Engineer: The target is the N-terminal domain of a Clostridium InsH transposase: MIISSNIKSENDHYKIFEAVKIAFAKLNSDIKSTKGRPRKYSDEQIVACILYGVKSSIFSLRELEYRIKQDYVFQSIIQLNQVPDYSTFSLRTKILEKHIYYGIYAMLVELINPETRLCAIDGTVL
The starting antibody Fv, numbered sequentially along each chain, is: VH: QVQLVQSGAEVKKPGASVKVSCKASGYTFTDYFMSWVRQAPGQGLEWMGVILPNGRTFYAQKLQGRVTMTTDTSTSTAYMELRSLRSDDTAVYYCARDVNGFLDVWGQGTTVTVSS VL: DIQMTQSPSSLSASVGDRVTITCRASEDIDDRLSWYQQKPGKAPKLLIYAASSLFTGVPSRFSGSGSGTDFTLTISSLQPEDFATYYCQQSLRLQTFGQGTKLEIK

In silico complex, binder last:
Amino acid sequence: MIISSNIKSENDHYKIFEAVKIAFAKLNSDIKSTKGRPRKYSDEQIVACILYGVKSSIFSLRELEYRIKQDYVFQSIIQLNQVPDYSTFSLRTKILEKHIYYGIYAMLVELINPETRLCAIDGTVL
Amino acid sequence: QVQLVQSGAEVKKPGASVKVSCKASGYTFTDYFMSWVRQAPGQGLEWMGVILPNGRTFYAQKLQGRVTMTTDTSTSTAYMELRSLRSDDTAVYYCARDVNGFLDVWGQGTTVTVSS
Amino acid sequence: DIQMTQSPSSLSASVGDRVTITCRASEDIDDRLSWYQQKPGKAPKLLIYAASSLFTGVPSRFSGSGSGTDFTLTISSLQPEDFATYYCQQSLRLQTFGQGTKLEIK
Repeated sequence: MIISSNIKSENDHYKIFEAVKIAFAKLNSDIKSTKGRPRKYSDEQIVACILYGVKSSIFSLRELEYRIKQDYVFQSIIQLNQVPDYSTFSLRTKILEKHIYYGIYAMLVELINPETRLCAIDGTVL
Repeated sequence: QVQLVQSGAEVKKPGASVKVSCKASGYTFTDYFMSWVRQAPGQGLEWMGVILPNGRTFYAQKLQGRVTMTTDTSTSTAYMELRSLRSDDTAVYYCARDVNGFLDVWGQGTTVTVSS
Repeated sequence: DIQMTQSPSSLSASVGDRVTITCRASEDIDDRLSWYQQKPGKAPKLLIYAASSLFTGVPSRFSGSGSGTDFTLTISSLQPEDFATYYCQQSLRLQTFGQGTKLEIK
């Protein structure tokens, strides 16, 4: 008989990337239409890495680089094929300040109340 | 049903290499990671590394430089090669389907004995 | 490297007892912890993932709790088939297993 994985896919890393998408949608950012040199990392990937650091209370960009390099699950979820070095984080966070702020807000909403419904304890829902 | 079937037992001399295979069936091979874990006689579990569907690998620090993990997606088969074998590499070697770091399906194990 | 330390290394208990096994991480691993059961001569089996989530087909007498650095596996009423070695495992940065806890049934 078929044995499928019933491990929940509600990983906090998924919530980070969803928060990033929400932040970019709210700002109506169209980074892809900007003229300039190609970039190894999308703005969404950079912001996701920064939010990872915020959630994990990582205060150093060198530590952030190290921690993400060992988190193959996070890298896979955000489709990151190589990890930015700390200087890339330093440069890009200044450019992406508004996206980071909105991302933090969205992440707090996702983490605080992902399943909260104002349902009675009797289970009236859906 | 989901299965991981590993290659048979191996006996090797120190300095040789071993390559263990792990054939997956019953699921979409490229949707999951594959970890390798070993267990020396009477000892605990030791994680060796993981290979992702895109071919990227992450190895335990102690094995860096001696281990290579690969896959063949056309046959849904994962491989683990350990080089420069030593007597303390004698162990049962497991492949395990890796779902975001959690190992939900395990192969039957492959005994590798390294002796002179 | 994140070190995982289990306690106790072994214990004996009677059928019906409540058994508690602890696991301590050397640094905060959030809820990136799983528990495995291994019987002699067999491959390990996943019991608990994400610290407290019960894997499919695992009896409800098994439960996991904790976050951060301190984690607990509890068997609420020990059964004869629970004789095994239990391992915790972190998966925040690479993976590390605890040294194992051997549970013997009197």
How does it sit?

Analyst: All structures and binding outcomes here are computed, not measured. Heavy F33, V50, L52 and F58 surround target Y72, which hydrogen-bonds to heavy D98 and light Q95. Heavy V99 and F102 and light Y49 and F55 cover target I7, while light CDR3 meets target Q70.

Engineer: State how light T56N/L94A alters the interaction.

Analyst: The predicted interaction is diminished. In CDR2, N56 grazes target S4, where threonine had no steady contact. In CDR3, A94 loses leucine's packing and backbone hydrogen bond with target Q70. Neither change can be singled out.

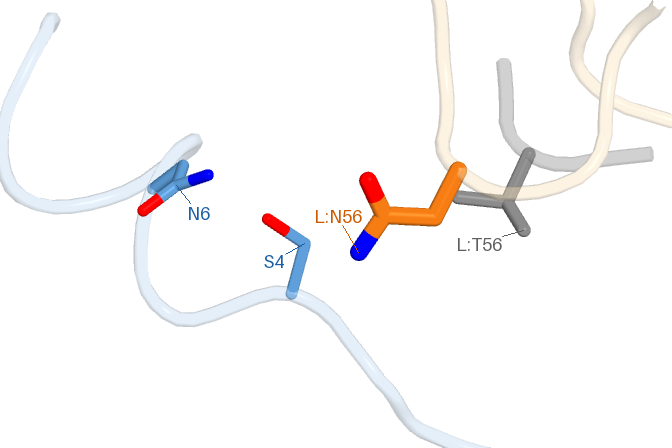
Light T56N by target S4 and N6, with the old side chain gray, the new orange and target residues blue. In every panel, a dashed line is a polar contact in that particular model; only those that persist from model to model count as bonds in the text.

Engineer: Is binding impaired by light L92F?

Analyst: Yes, in the prediction. This CDR3 leucine brushes target R67 and D71, and phenylalanine brushes only R67. Such faint contacts leave the loss unexplained.

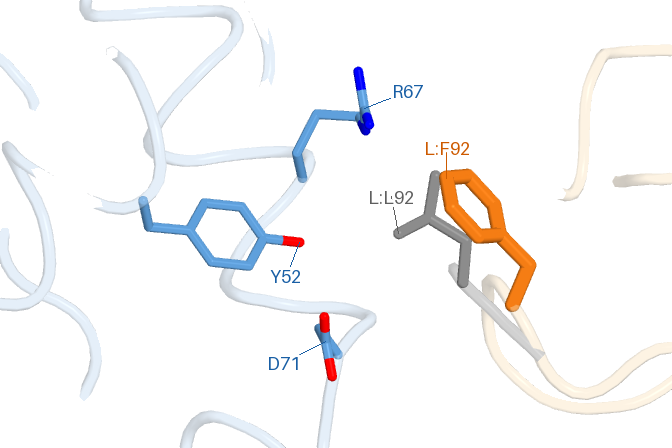
Light L92F with target Y52, R67 and D71.

Engineer: Does heavy S35F make the association less stable?

Analyst: Yes, it is modelled as less stable. Both side chains at this CDR1 position only skim target Y72, so the ring may crowd its neighbours without adding grip.

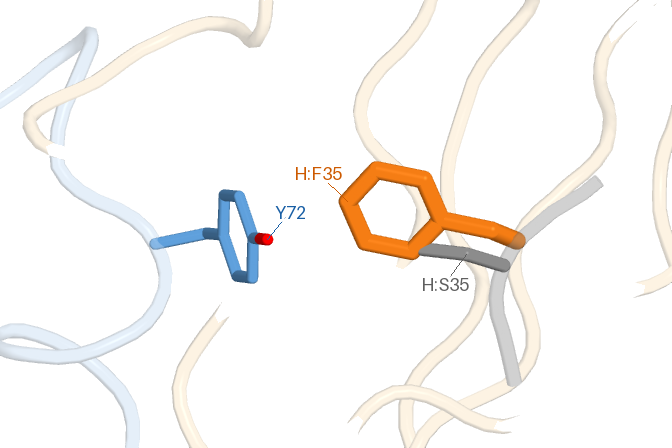
Heavy S35F near target Y72.

Engineer: Tell me whether heavy F33M/S35W with light L94N affects binding.

Analyst: It seems to: predicted binding weakens sharply. In the template, my term for the best design so far, F33 lies against target Y72, V73 and S76, and L94 holds Q70. The mutant has no reliable pose. Bulk at heavy 35 is again a suspect, but unproven.

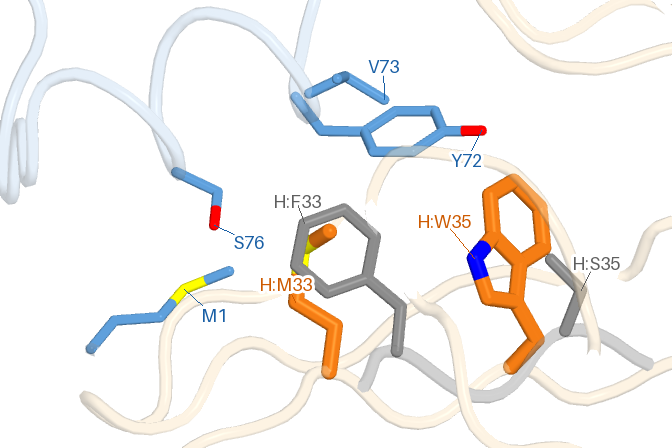
Heavy F33M/S35W with target Y72, V73 and S76.

Engineer: What does light D30P do to the interaction?

Analyst: It leaves the computed interaction about the same. This CDR1 position gives up a salt bridge to target K55 but also escapes the like charge of target D12. Light D31 now approaches D12, and light Y49 hydrogen-bonds to target E10. Gains and losses may cancel.

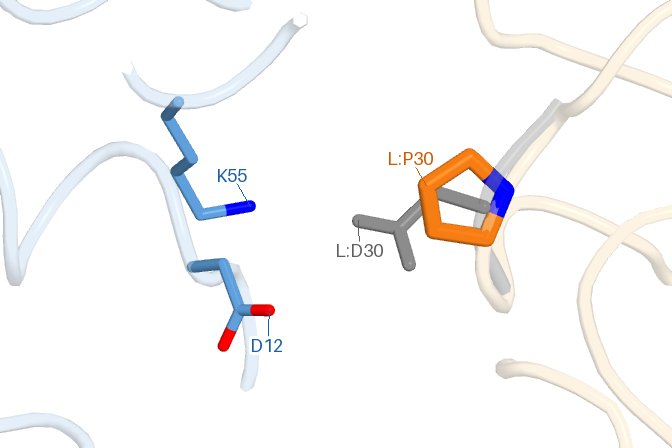
Light D30P with target D12 and K55.

Engineer: Is binding impaired by heavy N100S/D104I?

Analyst: No, it is predicted to be preserved. In CDR3, position 100 trades packing on target V73 for a hydrogen bond to E10, while 104 makes no steady contact either way. The pose shifts, bringing light D31 and R32 onto target S9.

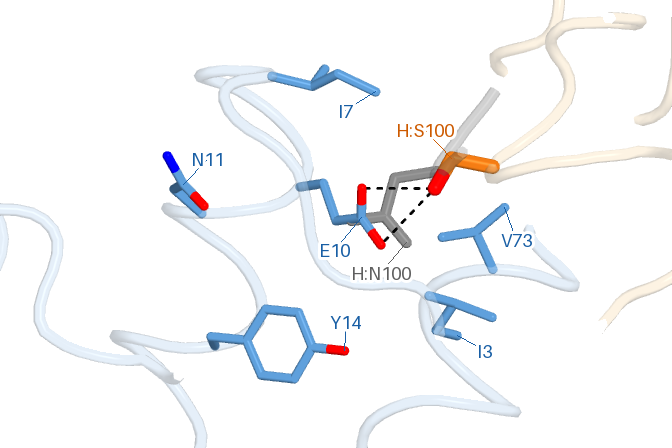
Heavy N100S among target I7, E10, N11 and V73.

Engineer: Does light S53Q destabilize the complex?

Analyst: No, modelled stability is about the same. Neither polar side chain finds a lasting target partner from this CDR2 position.

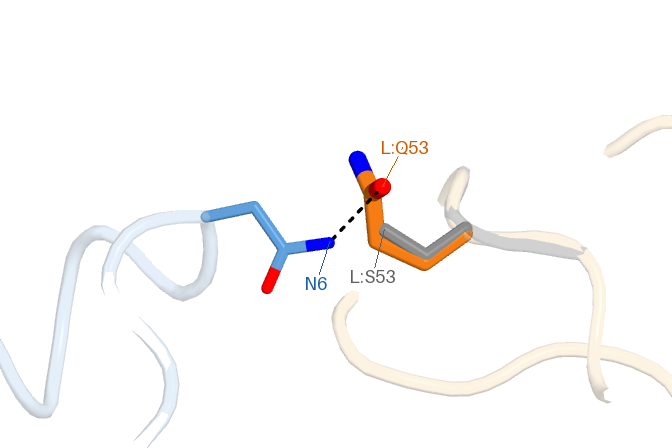
Light S53Q near target N6, with the old binder laid onto the new pose.

Engineer: Tell me whether heavy G101M with light Y49W/L94Y affects binding.

Analyst: It doesn't appear to in the prediction. Heavy M101 in CDR3 presses on target D71, Y72 and V73, where glycine hardly reached. Framework W49 adds target E10 to I7. Light Y94 packs against target Q70 and Y72 but lacks the backbone bond, and light D30 loses its salt bridge. The extra packing brings no net gain.

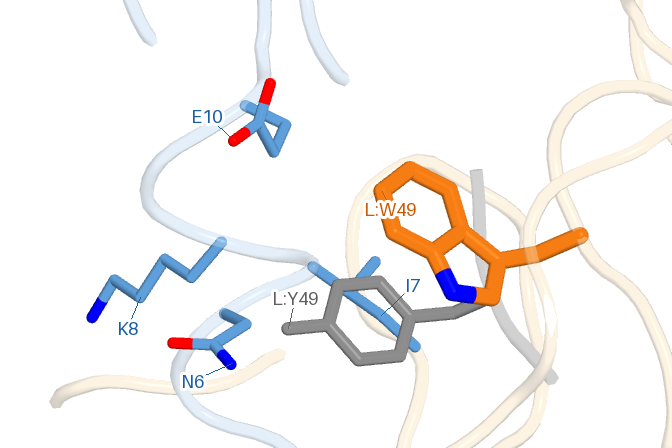
Light Y49W with target N6, I7, K8 and E10.

Engineer: How does light F55M alter the interaction?

Analyst: The expected interaction is essentially unaltered. Methionine in CDR2 keeps the contact with target I7 and adds I3, suggesting that a flexible hydrophobic chain serves as well as a ring.

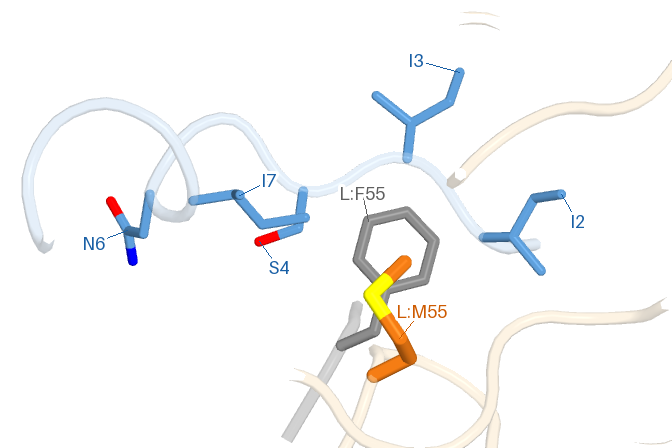
Light F55M with target I3, S4 and I7.

Engineer: Is binding impaired by heavy F33Y/D98S with light Y49G?

Analyst: Yes, severely in the prediction, with no trustworthy pose. The template's heavy F33 and D98 both engage target Y72, and light Y49 covers I7. Disturbing both patches at once may be too much.

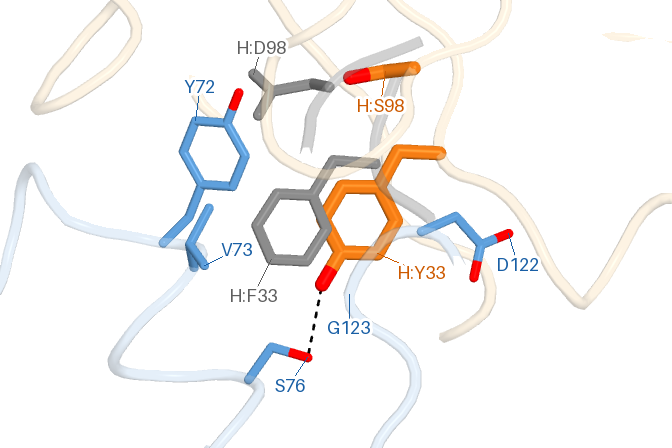
Heavy F33Y/D98S with target Y72, V73 and S76.

Engineer: Does heavy F58L with light R93S/L94Y make the association less stable?

Analyst: No, computed stability is similar. Heavy 58 in CDR2 moves from target Y72 and Q75 to Q70. Light S93 sheds arginine's packing and its like-charge approach to target R67, yet still hydrogen-bonds to Q70, as does the backbone of Y94. Light R32 gains a salt bridge to target D71, perhaps offsetting the lost packing.

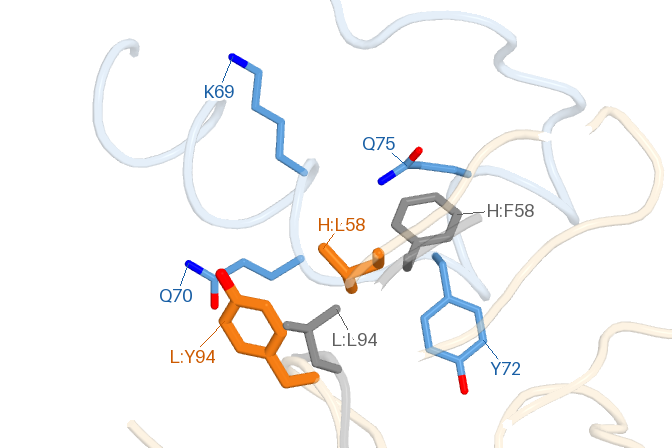
Heavy F58L and light L94Y with target Q70, Y72 and Q75.

Engineer: Tell me whether heavy N100Y/G101S affects binding.

Analyst: It seems to: predicted binding improves, and this becomes the template. Asparagine packed only on target V73, whereas Y100 spans K8, N11, V73 and I77. S101, like glycine, just brushes target Y72 and V73. Light Y49 gains a hydrogen bond to target E10, and light R93 loses one to Q70. The ring's broad reach is the likely benefit, though the changes come together.

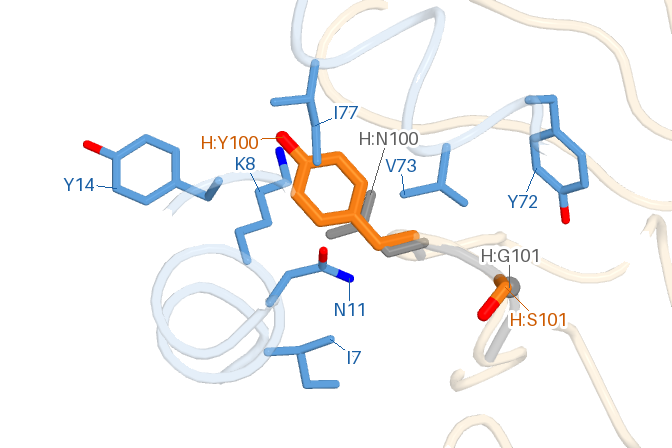
Heavy N100Y/G101S with target K8, N11, Y72, V73 and I77.

Engineer: State how heavy F33N alters the interaction.

Analyst: The modelled interaction is enhanced, so N33 joins the template. It only grazes target Y72 and S76, giving up phenylalanine's packing, while heavy N54 gains a hydrogen bond to target N81. Perhaps the smaller, polar residue lets CDR2 settle closer.

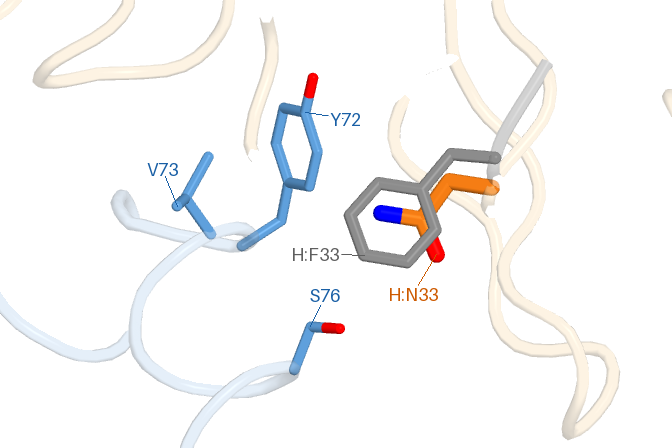
Heavy F33N with target Y72, V73 and S76.

Engineer: Is binding impaired by heavy V99F/Y100F with light D30A?

Analyst: Yes, greatly, according to the prediction. Both heavy CDR3 residues leave target K8 for I3, and F100 also loses N11. Heavy D31 and Y32 let go of K8, and light A30 cannot bridge to target K55. Since losing that bridge was tolerated earlier, I suspect the heavy pair, through added bulk or the missing hydroxyl.

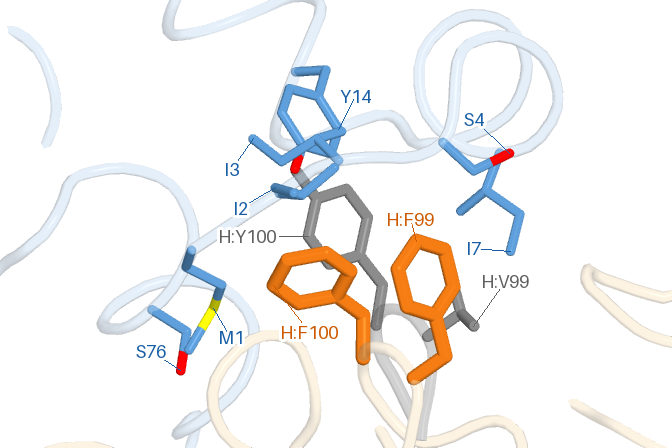
Heavy V99F/Y100F with target I3, S4, I7 and Y14.

Engineer: Does heavy R56K with light L94I destabilize the association?

Analyst: No, expected stability is about the same. Lysine in CDR2 keeps the hydrogen bond to target Q75 and swaps a backbone partner, L80 for N81. Light I94 keeps its backbone bond to target Q70. Similar chemistry appears to do similar work.

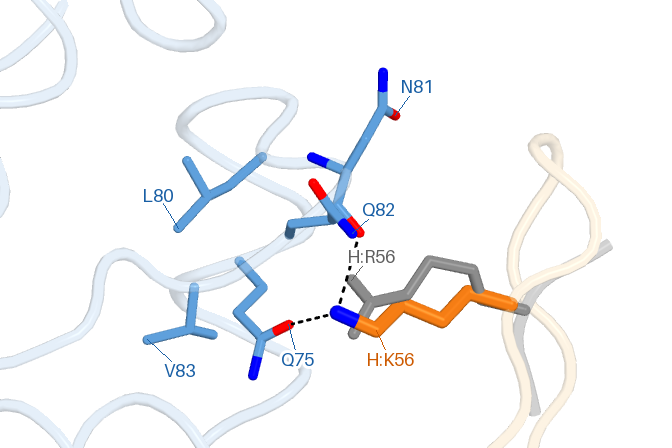
Heavy R56K with target Q75, L80 and N81.

Engineer: Tell me whether heavy F58H/S101G with light L94G affects binding.

Analyst: It seems to: computed binding improves, and these changes are kept. Heavy H58 stays on target Y72 but leaves Q75, and the restored G101 remains marginal. Light G94 loses the backbone bond to target Q70, so that bond looks dispensable. Heavy N33 now hydrogen-bonds to target S76, heavy Y100 reaches Y14, and light R93 no longer crowds R67. No single change can take the credit.

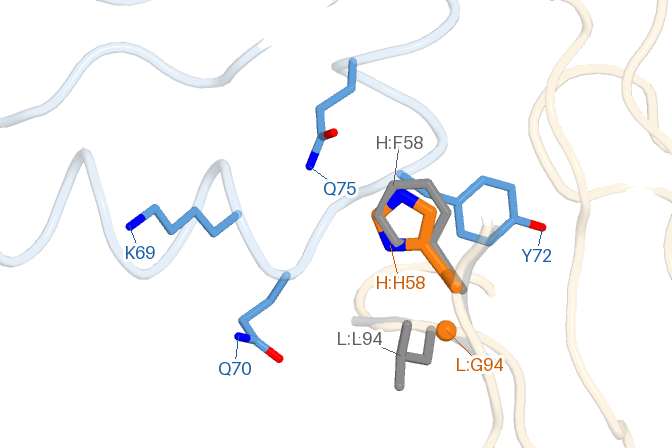
Heavy F58H and light L94G with target Q70, Y72 and Q75.

Engineer: Which design is best overall?

Analyst: That last mutant, with heavy F33N/F58H/N100Y and light L94G, has a confident modelled interface and is predicted to bind far better than the start: VH: QVQLVQSGAEVKKPGASVKVSCKASGYTFTDYNMSWVRQAPGQGLEWMGVILPNGRTHYAQKLQGRVTMTTDTSTSTAYMELRSLRSDDTAVYYCARDVYGFLDVWGQGTTVTVSS VL: DIQMTQSPSSLSASVGDRVTITCRASEDIDDRLSWYQQKPGKAPKLLIYAASSLFTGVPSRFSGSGSGTDFTLTISSLQPEDFATYYCQQSLRGQTFGQGTKLEIK

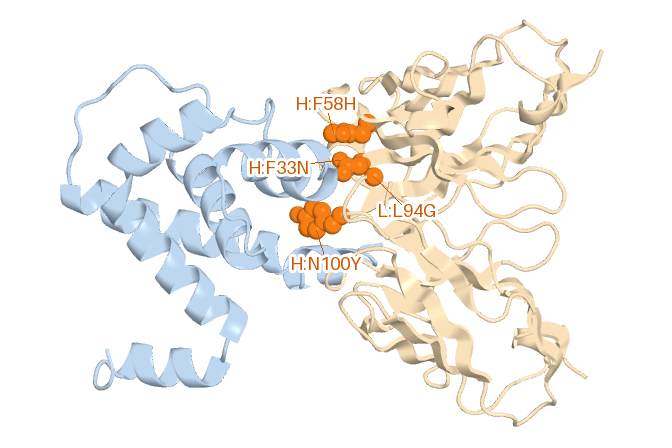
The final complex, target pale blue and binder pale orange, with side chains that differ from the start as orange spheres.

Engineer: What does this target want from a binder?

Analyst: The predictions favor holding two patches. Target Y72 takes packing from heavy V50 and H58 and hydrogen bonds from heavy D98 and light Q95. Target I7 takes hydrophobic cover from heavy V99 and F102, an aromatic at light 49, and phenylalanine or methionine at light 55.

Between the patches, they favor tyrosine at heavy 100, reaching target K8, N11, Y14 and I77. The polar edge at target Q75, S76 and N81 suits asparagine at heavy 33 and 54, with arginine or lysine at heavy 56. Light 94 can be as small as glycine.

They argue against large rings at heavy 35 and light 92 and, less certainly, against paired phenylalanines at heavy 99 and 100 or disturbing both patches together. Extra contacts alone do not assure better predicted binding.